Side-chain edits in a minibinder against a conserved protein

The target is known simply as "conserved protein".

Target sequence: MDVKEVLLPGVGLRYEFTSYRGDRIGIVARRSGGFDVVLYGRDDPDEARPVLRLTDEEAEAVAQILGAPRIAERFTELTREVPGLKAGQIHIRAGSLFVDRPLGDTRARTRTGASIVAIVRDEDVLASPGPTDVLRAGDVLIVIGTEDGIAGVEQIVEKG

Starting binder sequence: MSLKLRRALAEVRDHAIEAAEEYIREKRASGEGSPADDREIIRQYGLAFEEVAAIITSIVRARQ

Here is the predicted structure of the unmutated complex.
């Protein structure tokens, strides 16, 4: 988001930006003190509608309310690339090299980042699978991870 | 849904929460992450658990 700064001779500084929803916003820091907040109308973009007039103290209060936790949250919103996590199911085939071997032998979480959160065996659910749990043909590993992580676990159990 | 399956899914949910916490610790250990990243990771594990519950239920029913 770009904030334009425009000097208004004899008046002060005007800051302008466009909100995500398309509202054009102006904030005038008056040389005499205080701030004016204006909106430019959609019907007449050359006319500014005054919305708020704030003293310096009021502006400080608004900045404290709006800025403290929300500035931190905005920086973390730039990291919305937090990996997309999905559920997956991976079937242990009779030909897998991990049949009759402990789950820990896969090293799945270390190698892929995916978490095996359950094993479905027959009609039963093993809800807290550990590294010593022995895998059997027909088991279904229930996994949470990125798409790549889940695919990695599948490759491990198919090709390892 | 049977009481046995409900109890199993509750345990899986607790384990998924633990997995989310471990993922967060690993991100922090690598010098990455933030409080908002942590909240997003927890949210995504919650959504993924809804899928987990549906998947497990479907498999168990198919095998009964």
């Amino acid at each position: 988001m770009d904030v334009k700064e425009v000097l208004l001779p004899g008046v002060g500084l005007r800051y302008e930006f466009t909100s995500y929803r398309g509202d054009r916003i102006g904030i005038v820091a008056r040389r005499s003190g205080g701030f004016d907040v204006v909106l430019y109308g959609r019907d007449d973009p050359d006319e500014a509608r005054p919305v708020l007039r704030l003293t310096d103290e009021e502006a400080e209060a608004v900045a404290q309310i709006l800025g403290a936790p929300r500035i931190a949250e905005r920086f973390t919103e730039l990291t919305r690339e937090v990996p997309g996590l999905k559920a997956g199911q991976i079937h242990i085939r009779a030909g897998s090299l991990f049949v009759d071997r402990p789950l820990g032998d896969t090293r799945a979480r270390t190698r892929t980042g995916a978490s095996i959160v359950a094993i479905v065996r027959d009609e039963d659910v093993l809800a807290s699978p550990g590294p010593t749990d022995v895998l059997r043909a027909g088991d279904v590993l229930i996994v949470i991870g990125t798409e790549d992580g889940i695919a990695g676990v599948e490759q491990i159990v198919e090709k390892g | 849904m049977s009481l046995k399956l409900r109890r199993a899914l509750a345990e899986v949910r607790d384990h998924a929460i633990e997995a989310a916490e471990e993922y967060i610790r690993e991100k922090r250990a690598s010098g990455e992450g933030s409080p908002a990243d942590d909240r997003e990771i927890i949210r995504q594990y919650g959504l993924a658990f809804e899928e987990v519950a549906a998947i497990i239920t479907s498999i168990v029913r198919a095998r009964q």

All structures and binding outcomes here were predicted from modelled complexes, and none was measured.

The first design carried K4N and D37L and was predicted to bind about as well as the start. On binder helix 1, Asn4 lost the salt bridge from Lys4 to target Asp124, while on helix 2, Leu37 rested against target Val82 as aspartate had. The effects may have been small or may have cancelled, and the start remained the incumbent, the best design so far.

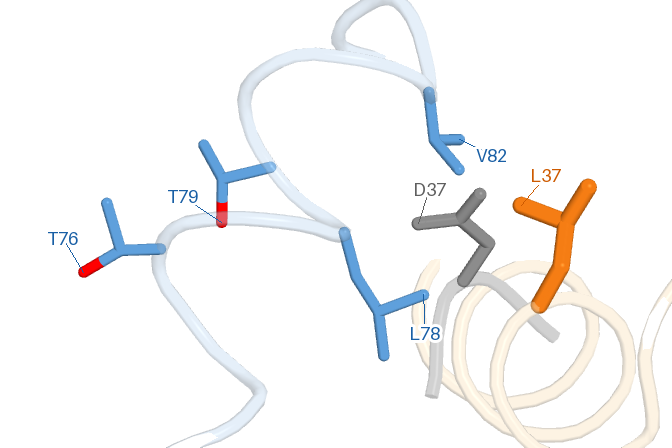
D37L near target Leu78 and Val82, with the old side chain gray, the new one orange and target residues blue. Throughout, dashed lines are the polar contacts of just the one model drawn; the text counts only contacts that most of the models share.

With Q44W and Y45L, the modelled hold on the target was far looser than the incumbent's. On binder helix 2, Gln44 had hydrogen-bonded to the backbone of target Leu85, and Tyr45 had lain against target Leu85 and Ile144. The variant could not be placed reliably, so the loss of those interactions is only a plausible cause.

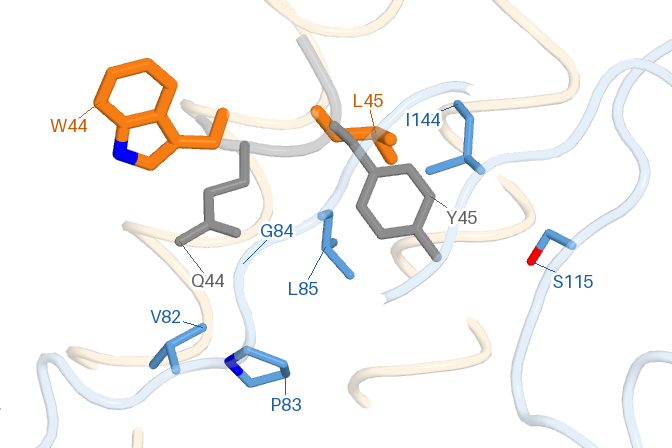
Q44W and Y45L laid onto the earlier pose, near target Leu85 and Ile144.

When the binder carried D37V alone, its predicted affinity rose, and this design became the incumbent. Val37 kept the contact with target Val82, while binder Lys27 gained a hydrogen bond to the backbone of target Glu81 and binder Ile55 reached target Ala87. A nonpolar neighbor probably suits the target's valine better than a charged one. Leucine may have fitted less well earlier, or K4N may have masked its benefit.

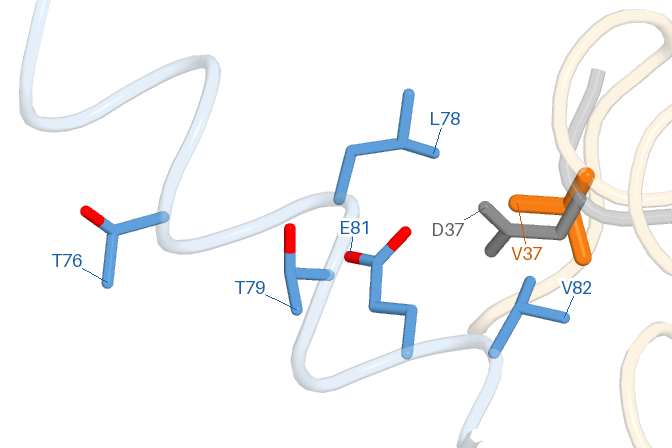
D37V with target Leu78, Glu81 and Val82.

Calculations indicated that H15R with V52A favored complex formation, and both edits were carried forward. On binder helix 1, Arg15 met target Val117 and Ser128 as histidine had. On helix 2, Val52 had sat against target Val117, Ile142 and Ile144, whereas Ala52 only grazed target Ala87 and Ile142. Binder Ala48 and Ile55 gained contacts with target Leu85 and Gly88 respectively, although others lapsed, including that of binder Val37 with target Val82. The smaller alanine may have let the helix settle differently, but neither edit was tested alone.

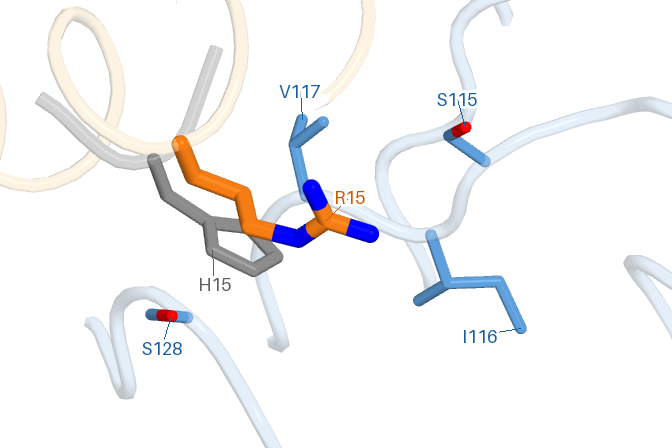
H15R with target Val117 and Ser128.

The design with E32N and I41L was predicted to bind about equally, and the incumbent stayed. In the binder's loop, Asn32 gave up a marginal contact with target Glu81. On helix 2, Leu41 covered target Val82 just as isoleucine had, suggesting that either nonpolar shape served there.

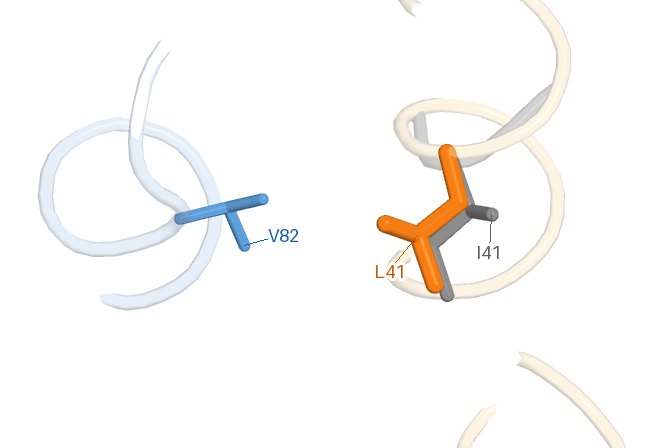
I41L with target Val82.

Judged against the incumbent, the design with K4N and A48F had a far looser computed hold. The salt bridge to target Asp124 vanished again. Midway along binder helix 2, Phe48 kept alanine's contacts with target Lys86 and Ile144 but exchanged target Leu85 for Ala87, and binder Ile55 left target Gly88. Since K4N had been tolerated in another pairing, the bulky ring was the likelier cause.

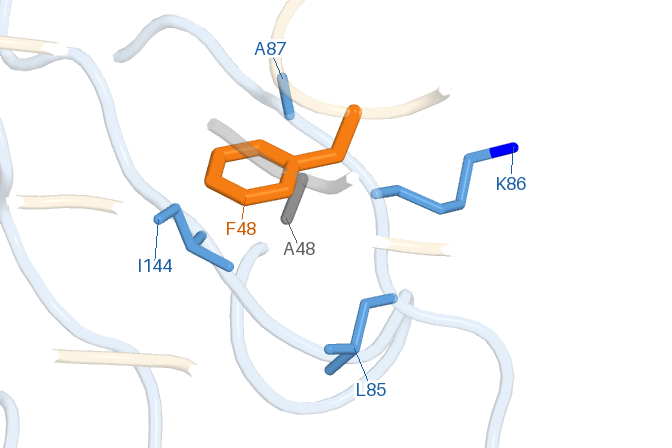
A48F with target Leu85, Lys86, Ala87 and Ile144.

When the binder carried Y45V and A48L, its predicted affinity fell steeply. Both original residues had touched target Leu85 and Ile144, and the edits removed an aromatic ring at one position while adding bulk at the other. That may have spoiled the fit to this nonpolar patch, though the model gave no trustworthy arrangement to inspect.

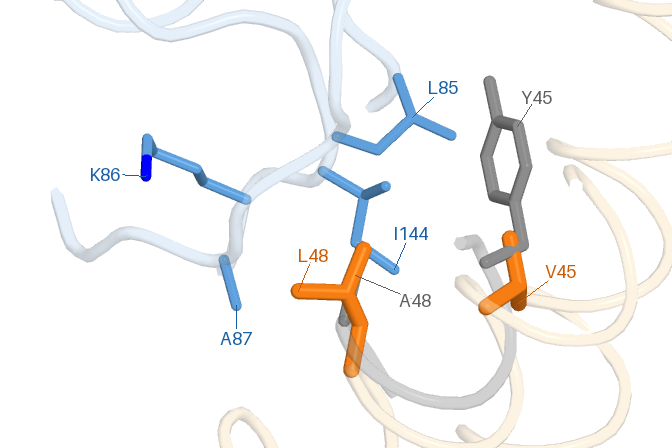
Y45V and A48L with target Leu85, Lys86 and Ile144.

Calculations indicated that E40W disfavored complex formation. On binder helix 2, Glu40 had leaned on target Leu78 and Val82. Tryptophan kept both, reached target Phe75 and hydrogen-bonded to the backbone of target Val82. These added contacts do not explain the decline.

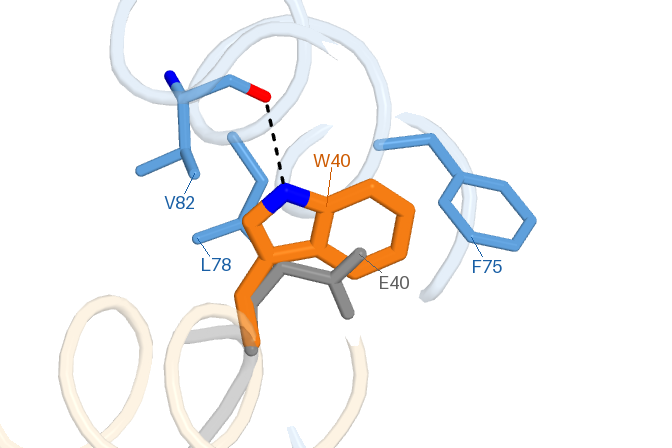
E40W with target Phe75, Leu78 and Val82.

The design with A52V and I56L was predicted to bind worse. Binder Val52 recovered its earlier nonpolar contacts, but one turn along, Leu56 held only target Val125 and Ile142, losing isoleucine's contact with target Val120. Binder Ile55 also parted from target Gly88, and binder Ile59 from target Val140. Either edit could have disturbed how this end of helix 2 lay on the target's strands.

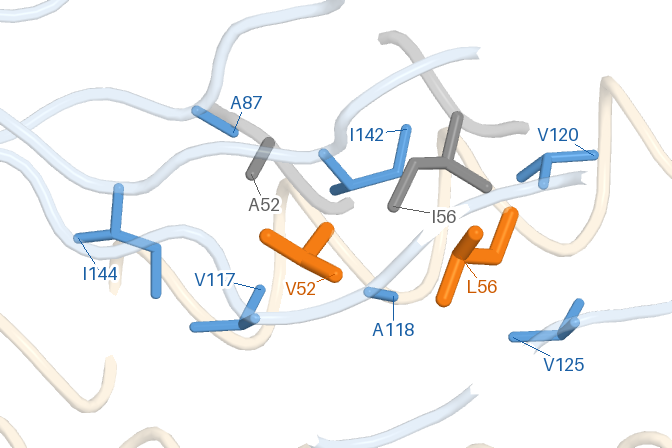
A52V and I56L with target Val117, Val120, Val125 and Ile142.

With Y23E, the modelled hold was looser than the incumbent's. On binder helix 1, Tyr23 had only brushed target Glu81 and Pro83, and glutamate made no lasting contact. Losing the ring, or bringing a negative charge toward the target's glutamate, may have been the cost.

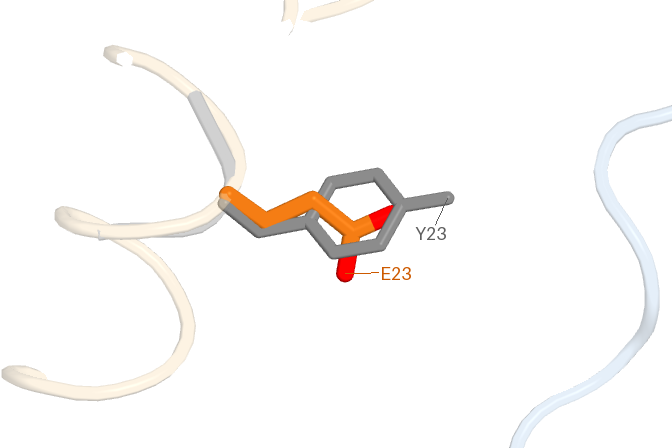
Y23E, with the old binder laid onto the new pose.

When the binder carried A48F and I59W, its expected affinity dropped sharply. Binder Ala48 had fitted against target Leu85, Lys86 and Ile144, and binder Ile59, late in helix 2, against target Val120 and Val140. No dependable pose emerged, but a second large decline with Phe48 was consistent with limited room at that position.

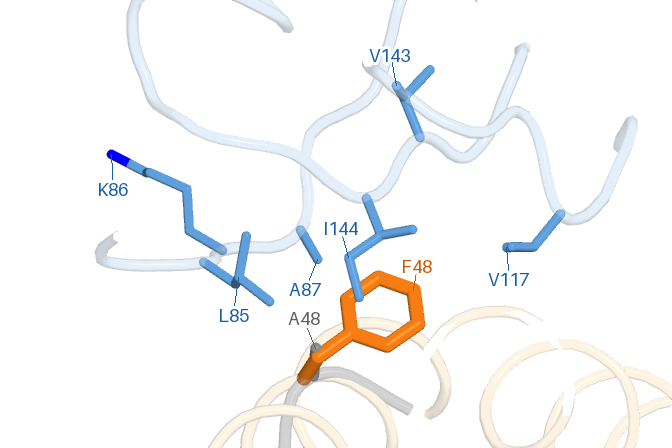
A48F with target Leu85, Lys86 and Ile144.

Calculations indicated that Y23K with K27N disfavored complex formation. On binder helix 1, Lys23 just reached target Arg109, a like charge, and the shorter Asn27 lost the hydrogen bond to the backbone of target Glu81. Binder Arg63 also lost its bond to the backbone of target Gly138. The share of each edit could not be separated.

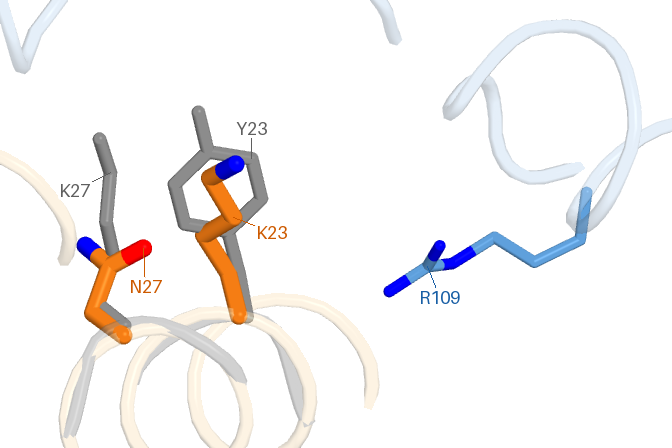
Y23K and K27N near target Arg109, with the old binder laid onto the new pose.

The design with V12D and E40I was predicted to bind far worse. On binder helix 1, Val12 had nestled against target Val117 and Ala127, while binder Glu40 had met target Leu78 and Val82. Neither replacement kept a stable contact, and the binder adopted a different pose. Burying aspartate against nonpolar side chains is costly, making V12D a reasonable suspect, although E40I may have contributed.

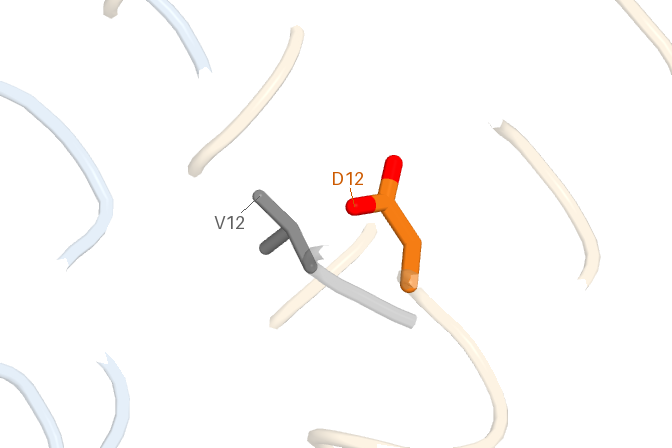
V12D, with the old binder laid onto the new pose.

Judged against the incumbent, the Y23F design's computed hold was neither firmer nor looser, and the edit was not kept. Binder Phe23 sat more fully on target Pro83 than tyrosine had. Together with the glutamate and lysine designs, this suggested that the ring mattered more than its hydroxyl.

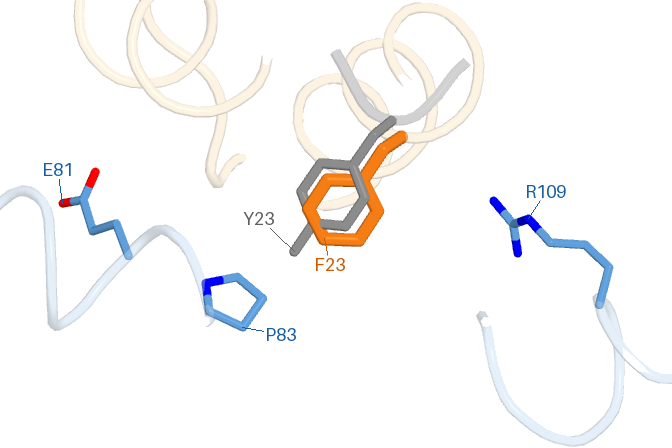
Y23F with target Glu81, Pro83 and Arg109.

When the binder carried E11K and R15H, its predicted affinity held steady, leaving the incumbent in place. On binder helix 1, Lys11 still touched target Ala127 despite the reversed charge. Binder His15 kept target Val117 and Ser128 and added a hydrogen bond to the serine. Arginine thus seemed dispensable, which hinted, without proof, that V52A had driven their shared gain.

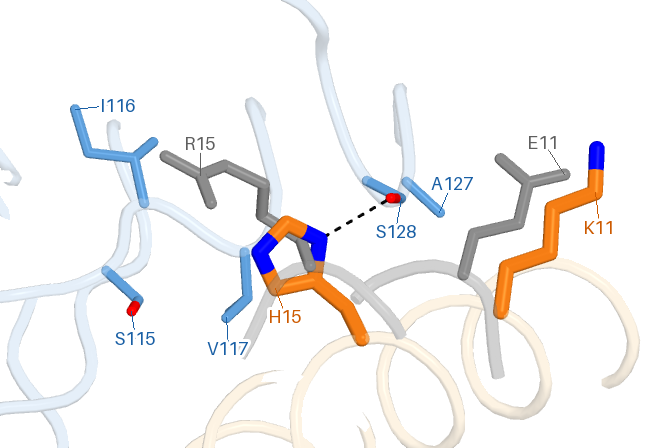
E11K and R15H with target Val117, Ala127 and Ser128.

Calculations indicated that A19L with F49Y favored complex formation, and this design became the incumbent. On binder helix 1, Leu19 settled against target Ser115, which alanine had scarcely reached. On helix 2, Tyr49 only skimmed target Ile144, like phenylalanine before it. The gain came even though binder Glu26 lost its salt bridge to target Arg109 and binder Arg15 moved near that same positive charge. Leucine may have filled a gap, but its effect was not isolated.

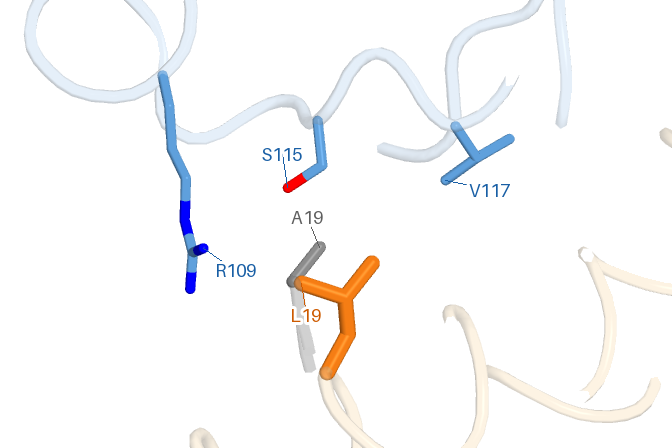
A19L with target Arg109, Ser115 and Val117.

The design with A8T and L19V was predicted to bind worse. On binder helix 1, Thr8 still met target Val125, and binder Val19 still met target Ser115, so the contacts offered no clear explanation. Threonine's polarity or valine's shorter reach might have mattered, and both side chains are less suited to helices than those they replaced.

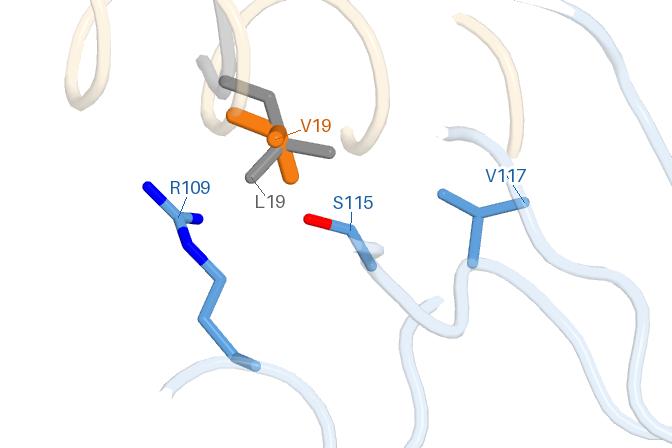
L19V with target Arg109, Ser115 and Val117.

With L19V and E51A, the modelled hold was looser than the incumbent's. Binder Val19 made only glancing contact with target Arg109 and Ser115, and Ala51 on helix 2 lost glutamate's hydrogen bond to the backbone of target Ala87. Both declines with Val19 pointed toward leucine, though each involved a second edit.

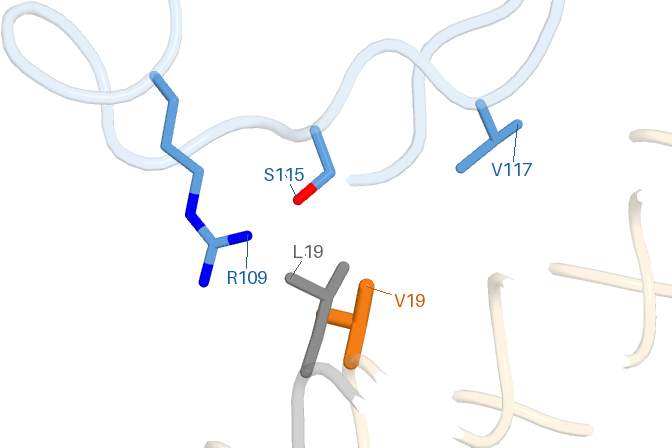
L19V beside target Arg109, Ser115 and Val117.

The best design overall combined H15R, A19L, D37V, F49Y and V52A. It was predicted to bind far better than the start, with a confidently modelled interface.

Final binder sequence: MSLKLRRALAEVRDRAIELAEEYIREKRASGEGSPAVDREIIRQYGLAYEEAAAIITSIVRARQ

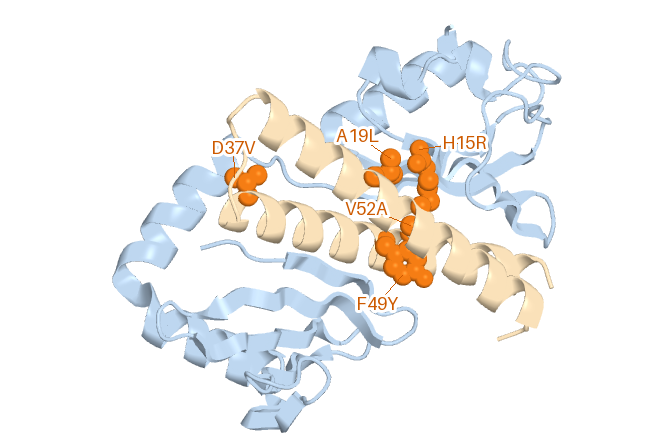
The whole final complex, with the target pale blue, the binder pale orange and side chains that differ from the start as orange spheres.

The predictions favored a binder that laid nonpolar side chains along the target's strands and adjoining loop. On helix 1, Ala8 met target Val125, Val12 met target Val117 and Ala127, and Leu19 reached target Ser115. On helix 2, Ile41 covered target Val82, Tyr45 and Ala48 covered target Leu85 and Ile144, and Ile55, Ile56 and Ile59 spread over target Ala87, Val120, Val140 and Ile142. The better designs had small residues at binder positions 48 and 52, valine at 37 and an aromatic ring at 23.

Around that core, binder Lys27, Gln44, Glu51 and Arg63 hydrogen-bonded to the target's backbone, while binder Lys4 and Glu22 formed salt bridges with target Asp124 and Arg109 respectively. Binder positions 11, 15 and 41 appeared to tolerate the alternatives tried. The predictions disfavored tryptophan at 40 and glutamate at 23 as single edits. On the less certain evidence of paired edits, they also argued against bulk at 48, charge at 12, a shorter side chain at 19 and loss of the ring at 45.